Biochemist: The target is a putative YphP/YqiW family bacilliredoxin from Chitinophaga dinghuensis.

Target sequence: MPYSPLLIKPFKDELTSIGVKELLTPEDVDKALDQPGTTLVVVNSVCGCAAGIARPAVRKLLDDESGHKPDRIVTVFAGQELEATARFRQHIADIPPSSPSFALFKDKELIYFIPKHRIESRDANAVASDLLSVFEEYA

Starting minibinder: ESRIKREIEAKVDELLRLADELENTDDEDEQEKIQKKIMNLFQILFKYYKLSPEEYEEIVIKVLNR

Backbone model:
């Protein structure tokens, strides 16, 4: 059973308030990933490394005025938006499920992925720096 | 140590109370105020008390599922 919408809203707001678009349905996921250019997918969750590292890293990369950014940043909420999350994982079926995580697509093709274990062993600056370097390479 | 444990328990009790209050509040502005208090307490638990990721997640799930 998903969590109460009122209780979960602040976890979503940390990303939506800074311009990240929520994918709430399988159709939302398909449409977002069927776009040309670059799309960063943030797999959100209630866990500590999402709160302490993954979501802050998104803020840091968006605040970086000298770095390149993807054309779109979108998110699915693992453990809450069950169908949207499952559909997203079908798009990367060869990769084991991981939340939080980051997936970068260019022209519908997955080109970079950061699993949970590479988030929880680092800090928000390091994760943001990795993403910025990849954006610069594939901009 | 025993004081820190009691401080953590007090914050968890406050989180549970705020979660109940939130579910009984109809005004959107008041809901937002309560949501901010809840997230601030989660941040304090995570950053100040140095809980393990597992301990932190357990508390968050307890509050969300209460």
């Amino acid at each position: 059973m998903p969590y109460s919408p009122l209780l979960i809203k602040p976890f979503k707001d940390e990303l939506t308030s800074i311009g990240v678009k929520e994918l709430l349905t399988p159709e939302d996921v398909d449409k977002a990933l069927d776009q040309p250019g670059t799309t960063l997918v943030v797999v959100n969750s209630v866990c500590g490394c999402a709160a302490g590292i993954a979501r802050p890293a998104v803020r840091k990369l968006l605040d970086d005025e000298s770095g390149h950014k993807p054309d779109r940043i979108v998110t699915v909420f693992a453990g809450q938006e069950l169908e949207a999350t499952a559909r997203f994982r079908q798009h990367i079926a060869d990769i084991p499920p991981s939340s939080p995580s980051f997936a970068l697509f260019k022209d519908k093709e997955l080109i970079y992925f950061i699993p949970k274990h590479r988030i929880e062993s680092r800090d928000a600056n390091a994760v943001a720096s990795d993403l910025l370097s990849v954006f610069e390479e594939y901009a | 140590e025993s004081r820190i444990k009691r401080e953590i328990e007090a914050k968890v009790d406050e989180l549970l109370r705020l979660a109940d209050e939130l579910e009984n509040t109809d005004d959107e502005d008041e809901q937002e105020k309560i949501q901010k208090k809840i997230m601030n307490l989660f941040q304090i638990l995570f950053k100040y008390y140095k809980l393990s990721p597992e301990e932190y997640e357990e508390i968050v799930i307890k509050v969300l599922n209460r």

Structural biologist: Every structure and binding outcome here is computed, not measured.

Biochemist: The first trial makes V63G and L64M in binder helix 3. V63 grazes target L7, and L64 rests against target Y3, L7, F11 and V46. How does predicted binding shift, if at all?

Structural biologist: Sharply downward, with no reliable bound arrangement. Glycine may loosen the helix beside an important hydrophobic contact, though either substitution could be responsible.

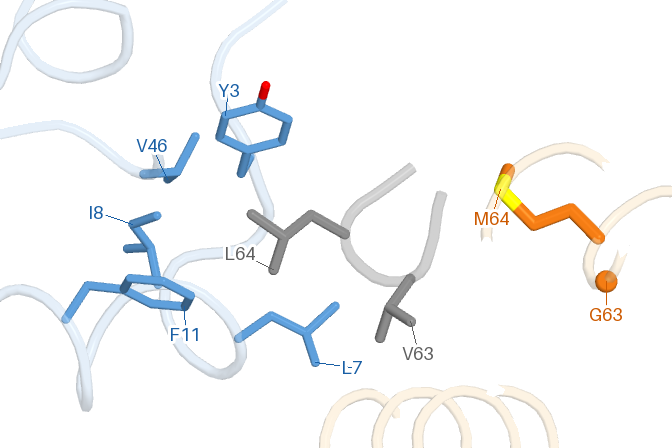
V63G and L64M overlaid on the earlier pose near target Y3, L7, F11 and V46, with old side chains gray, new ones orange and target residues blue. Each close-up shows one of several predicted models, with close polar atoms joined by dashes; the text follows the consensus of the predictions, so the two can differ.

Biochemist: L22, in helix 1, lies against target L6 and L7, and F46, in helix 2, covers target G48 and G52. How would binding shift with L22Y and F46I?

Structural biologist: It would likely weaken greatly. The complex is uncertain, but tyrosine may crowd the target's leucines, or isoleucine may fit poorly over its glycines.

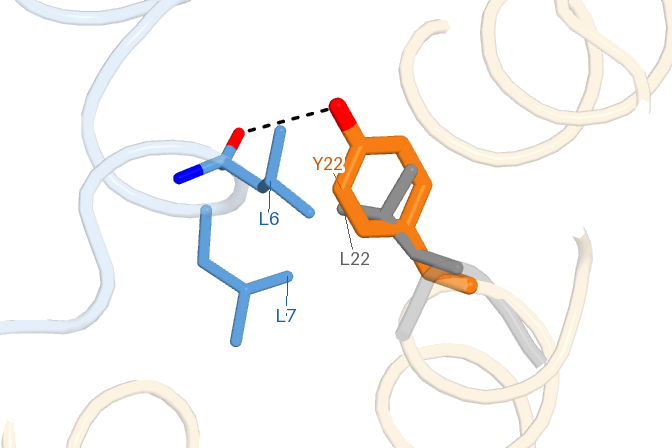
L22Y beside target L6 and L7.

Biochemist: E23 hydrogen-bonds to target S4, and V60 contacts target F11. Is the E23K, V60I variant predicted to out-bind the working design?

Structural biologist: No, it falls short. I60 reaches target V46 as well as F11, but K23 finds no lasting partner. The lost hydrogen bond may outweigh the extra packing.

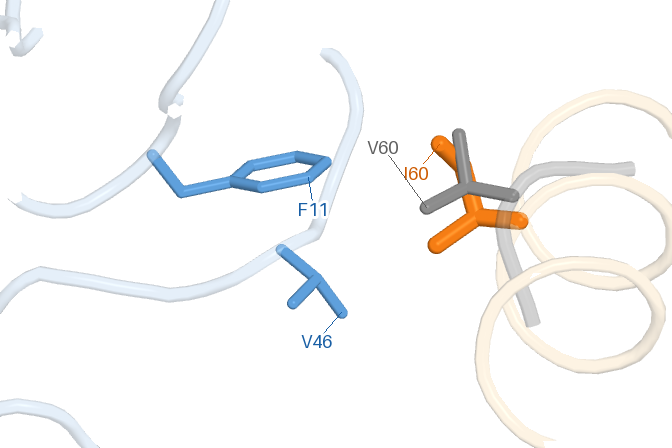
V60I with target F11 and V46.

Biochemist: F42 leans on target F11, and Y56 on target C47, G48 and A51. Is predicted binding better after F42I and Y56W?

Structural biologist: No, it's much worse. W56 keeps the tyrosine's partners, while I42 loses steady contact. That suggests F11 needs the ring's reach, although tryptophan could also carry a cost.

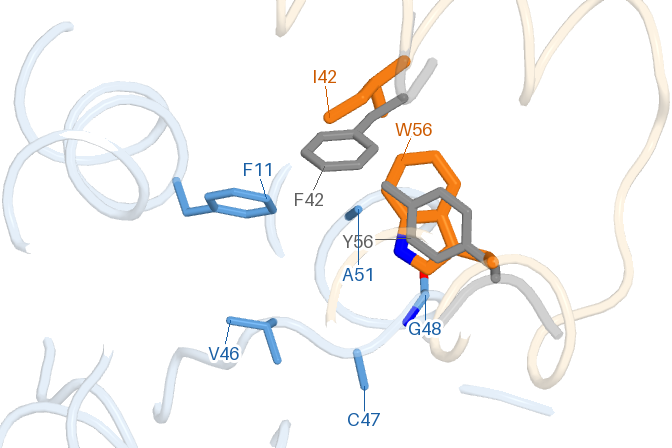
F42I and Y56W with target F11, C47, G48 and A51.

Biochemist: A19 only brushes target L7, and E57 sits against target C47. What happens to binding with A19L and E57F?

Structural biologist: It likely drops steeply, and no dependable pose emerges. Both substitutions add bulk, possibly where there is little room.

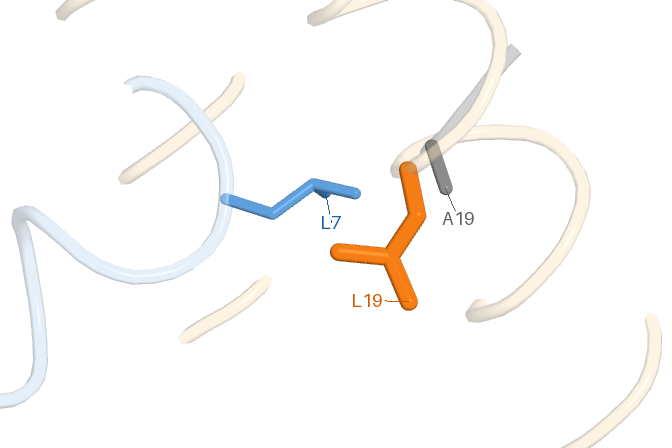
A19L overlaid on the earlier pose beside target L7.

Biochemist: Q31 contacts target L6, and I61 lightly touches target Y3 and V46. Should I expect Q31E and I61E to boost binding?

Structural biologist: No, expect a decline. E31 still meets L6, and E61 lies against Y3 and hydrogen-bonds to it. Taking water away from carboxylates near hydrophobic surface may cost more than that bond returns.

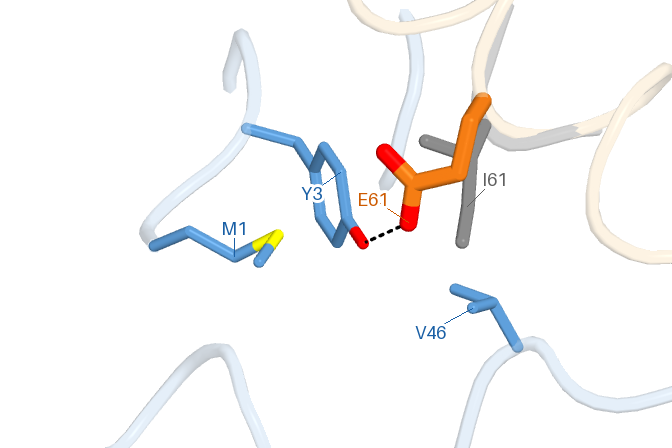
I61E with target M1, Y3 and V46.

Biochemist: Now Y56E and L64F, replacing the tyrosine over target C47, G48 and A51 and the leucine against target Y3, L7, F11 and V46. Which way does predicted binding move?

Structural biologist: A long way down. F64 adds target I8, but E56 only skims G48 and C49. Binder F46, E57 and V60 also lose target G52, C47 and F11, respectively. Removing one ring or inserting the other may unseat the binder.

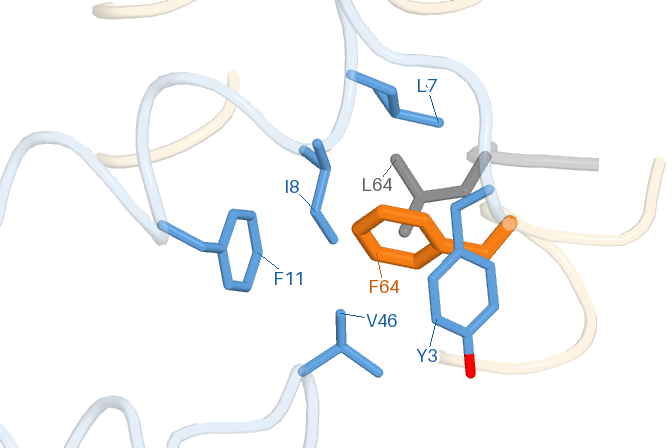
L64F among target Y3, L7, I8, F11 and V46.

Biochemist: How would binding respond to L22A, at the contact with target L6 and L7, plus V60I, next to target F11?

Structural biologist: It would probably weaken a great deal. I60 again adds target V46, while A22 hardly reaches either leucine. Lost hydrophobic burial is a plausible cause.

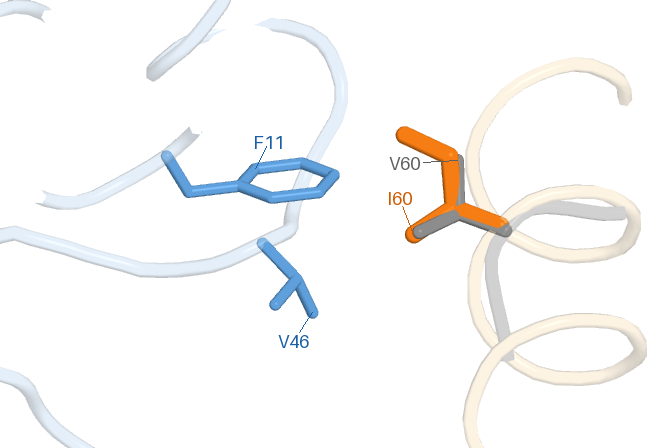
V60I against target F11 and V46.

Biochemist: L22W changes that same neighbor of target L6 and L7, and E57M changes the neighbor of target C47. Can this variant beat the working design in predicted binding?

Structural biologist: No, it falls far short, without a trustworthy pose. Smaller and larger residues at 22 have now both fared badly, suggesting leucine's size suits the site, though each came with another substitution.

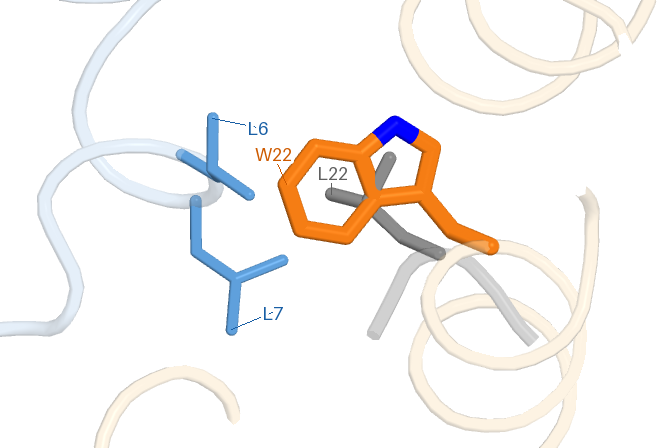
L22W beside target L6 and L7.

Biochemist: F46 covers target G48 and G52, and Y56 covers target C47, G48 and A51. Do F46L and Y56I improve predicted binding?

Structural biologist: No, it's far worse, and the binder's placement is unresolved. Removing both rings may leave this patch poorly covered, but their effects can't be separated.

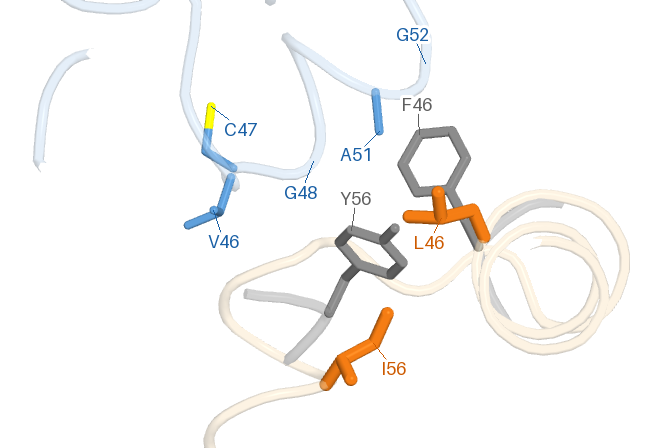
F46L and Y56I overlaid on the earlier pose near target C47, G48, A51 and G52.

Biochemist: M39 lies across target P10 and F11, and V60 also meets F11. What happens to binding with M39D and V60A?

Structural biologist: It likely falls heavily, with no convincing complex. Aspartate would bring charge to a hydrophobic patch near the target's acidic E14, and alanine would offer F11 less surface.

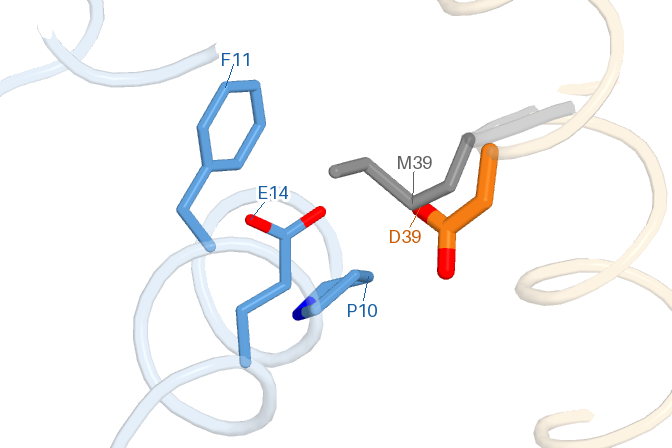
M39D overlaid on the earlier pose near target P10, F11 and E14.

Biochemist: Q35 hydrogen-bonds to the backbone of target L6 and touches P10. L64 meets target Y3, L7, F11 and V46. Should I expect a boost from Q35M with L64M?

Structural biologist: No, a decline is likely. M35 contacts target K9 and P10 but loses the hydrogen bond, and M64 trades V46 for I8. Binder P53 now touches target G48, while binder E54 approaches the like-charged target E120. The lost bond and the repulsion could both contribute.

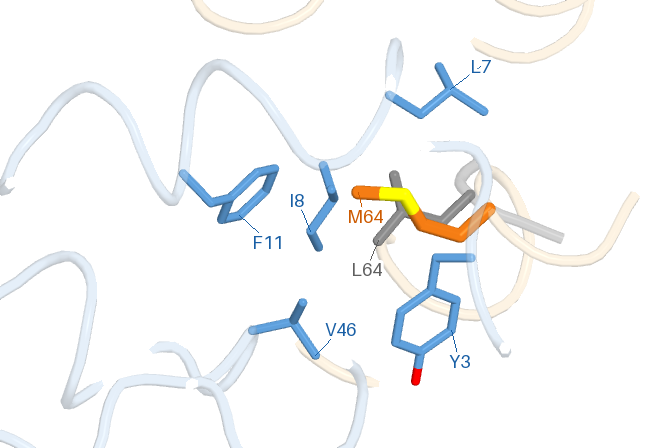
L64M among target Y3, L7, I8, F11 and V46.

Biochemist: In helix 3, P53 has no consistent target contact, and E57 rests on target C47. How does predicted binding shift with P53H and E57D?

Structural biologist: Upward. H53 settles against target G48 and C49, while D57 keeps C47 and hydrogen-bonds to the G48 backbone. The shorter acid may be better placed for that bond, and histidine adds surface, so either could help. Both enter the working design.

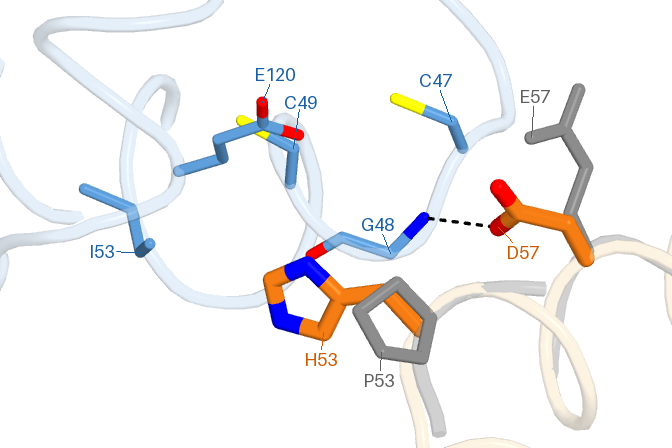
P53H and E57D with target C47, G48, C49, I53 and E120.

Biochemist: Q35 bonds to the target's L6 backbone and touches P10, and V60 now contacts target F11 and V46. How would binding change with Q35F and V60I?

Structural biologist: It would likely weaken drastically, with no credible pose. Phenylalanine cannot make glutamine's hydrogen bond. V60I has also appeared only in losing pairs, so it remains a suspect.

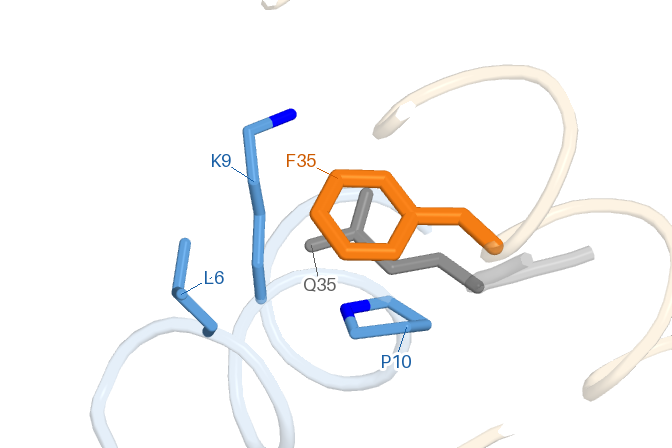
Q35F near target L6, K9 and P10.

Biochemist: Q35Y replaces that same partner of target L6 and P10, and D57K replaces the acid at target C47 and G48. Is this variant expected to out-bind the working design?

Structural biologist: No, it falls well behind, and its position is uncertain. Both backbone hydrogen bonds are probably disrupted, since neither replacement matches the original's shape.

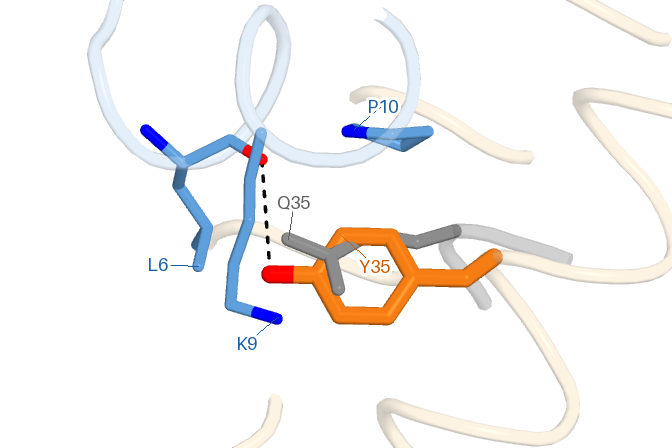
Q35Y near target L6, K9 and P10.

Biochemist: In helix 2, Q43 makes no stable target contact, and F46 has been covering target G48 and G52. Is predicted binding better after Q43K and F46L?

Structural biologist: Better, yes, and both join the working design. L46 sits against target G48 and A51, and binder L64 regains a lapsed contact with target F11. Leucine may let the helices seat better. K43 still has no steady partner, so contacts don't explain any contribution it makes. The earlier loss with F46L may reflect Y56I or the different background.

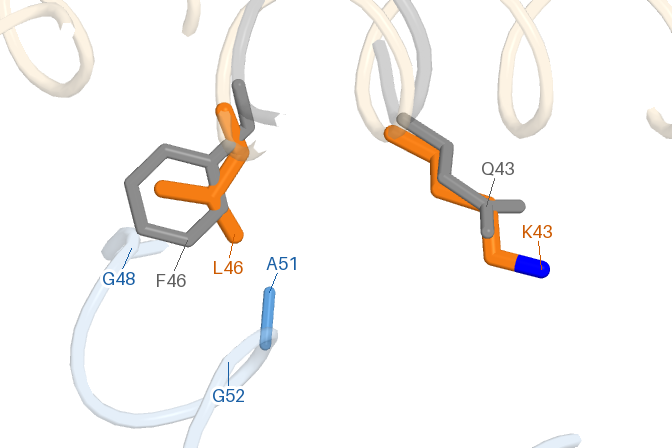
Q43K and F46L with target G48, A51 and G52.

Biochemist: L46 now rests on target G48 and A51, and V60 on target F11 and V46. What happens to binding with L46Q and V60L?

Structural biologist: It likely goes far down. Q46 hydrogen-bonds to the target's G48 backbone and L60 keeps valine's partners, but binder F42 and L64 both lose target F11. One polar bond seems poor compensation for that packing.

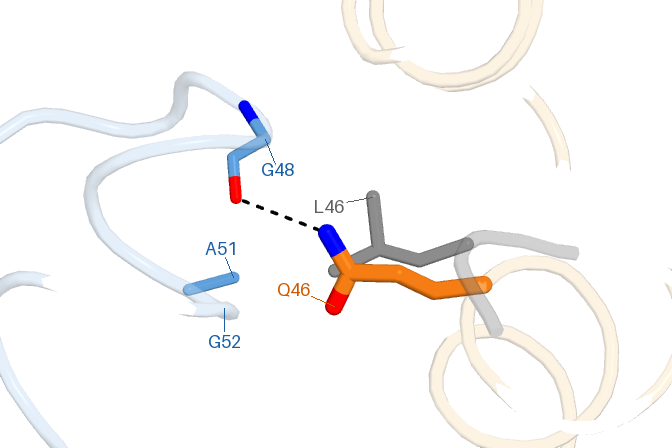
L46Q with target G48, A51 and G52.

Biochemist: Which design comes out best overall?

Structural biologist: The one carrying Q43K, F46L, P53H and E57D. Its predicted binding is far better than the starting design's, and its interface is modelled with confidence.

Final sequence: ESRIKREIEAKVDELLRLADELENTDDEDEQEKIQKKIMNLFKILLKYYKLSHEEYDEIVIKVLNR

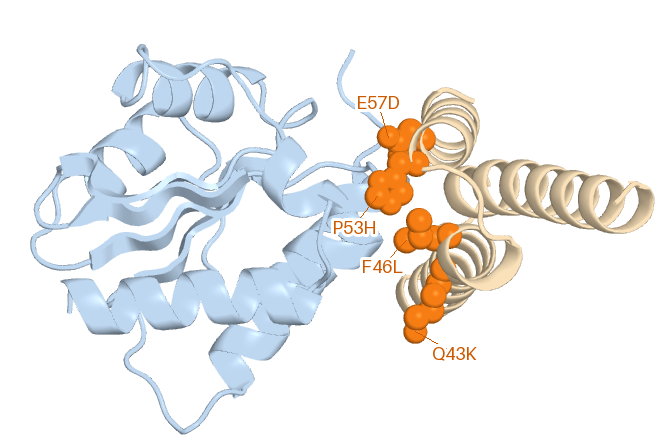
The whole final complex, with the target pale blue, the binder pale orange and side chains that differ from the start as orange spheres.

Biochemist: What does this target want from a binder?

Structural biologist: The predictions favor close hydrophobic packing around target F11, supplied by binder M39, F42, V60 and L64, with L64 also reaching target Y3, L7 and V46. They favor a leucine-sized residue at binder position 22, against target L6 and L7. Around target G48, they favor leucine at binder position 46, tyrosine at 56, histidine at 53 and aspartate at 57, which bonds to the backbone. They also favor keeping the hydrogen bonds from binder E23 to target S4 and from Q35 to the target's L6 backbone.

Because every substitution came in a pair, the cautions are inferences. The predictions argue against extra bulk at binder positions 19, 22, 35 and 57, shrinking the side chains around target F11, and putting charged or polar groups in place of hydrophobic contacts, even when a new hydrogen bond forms.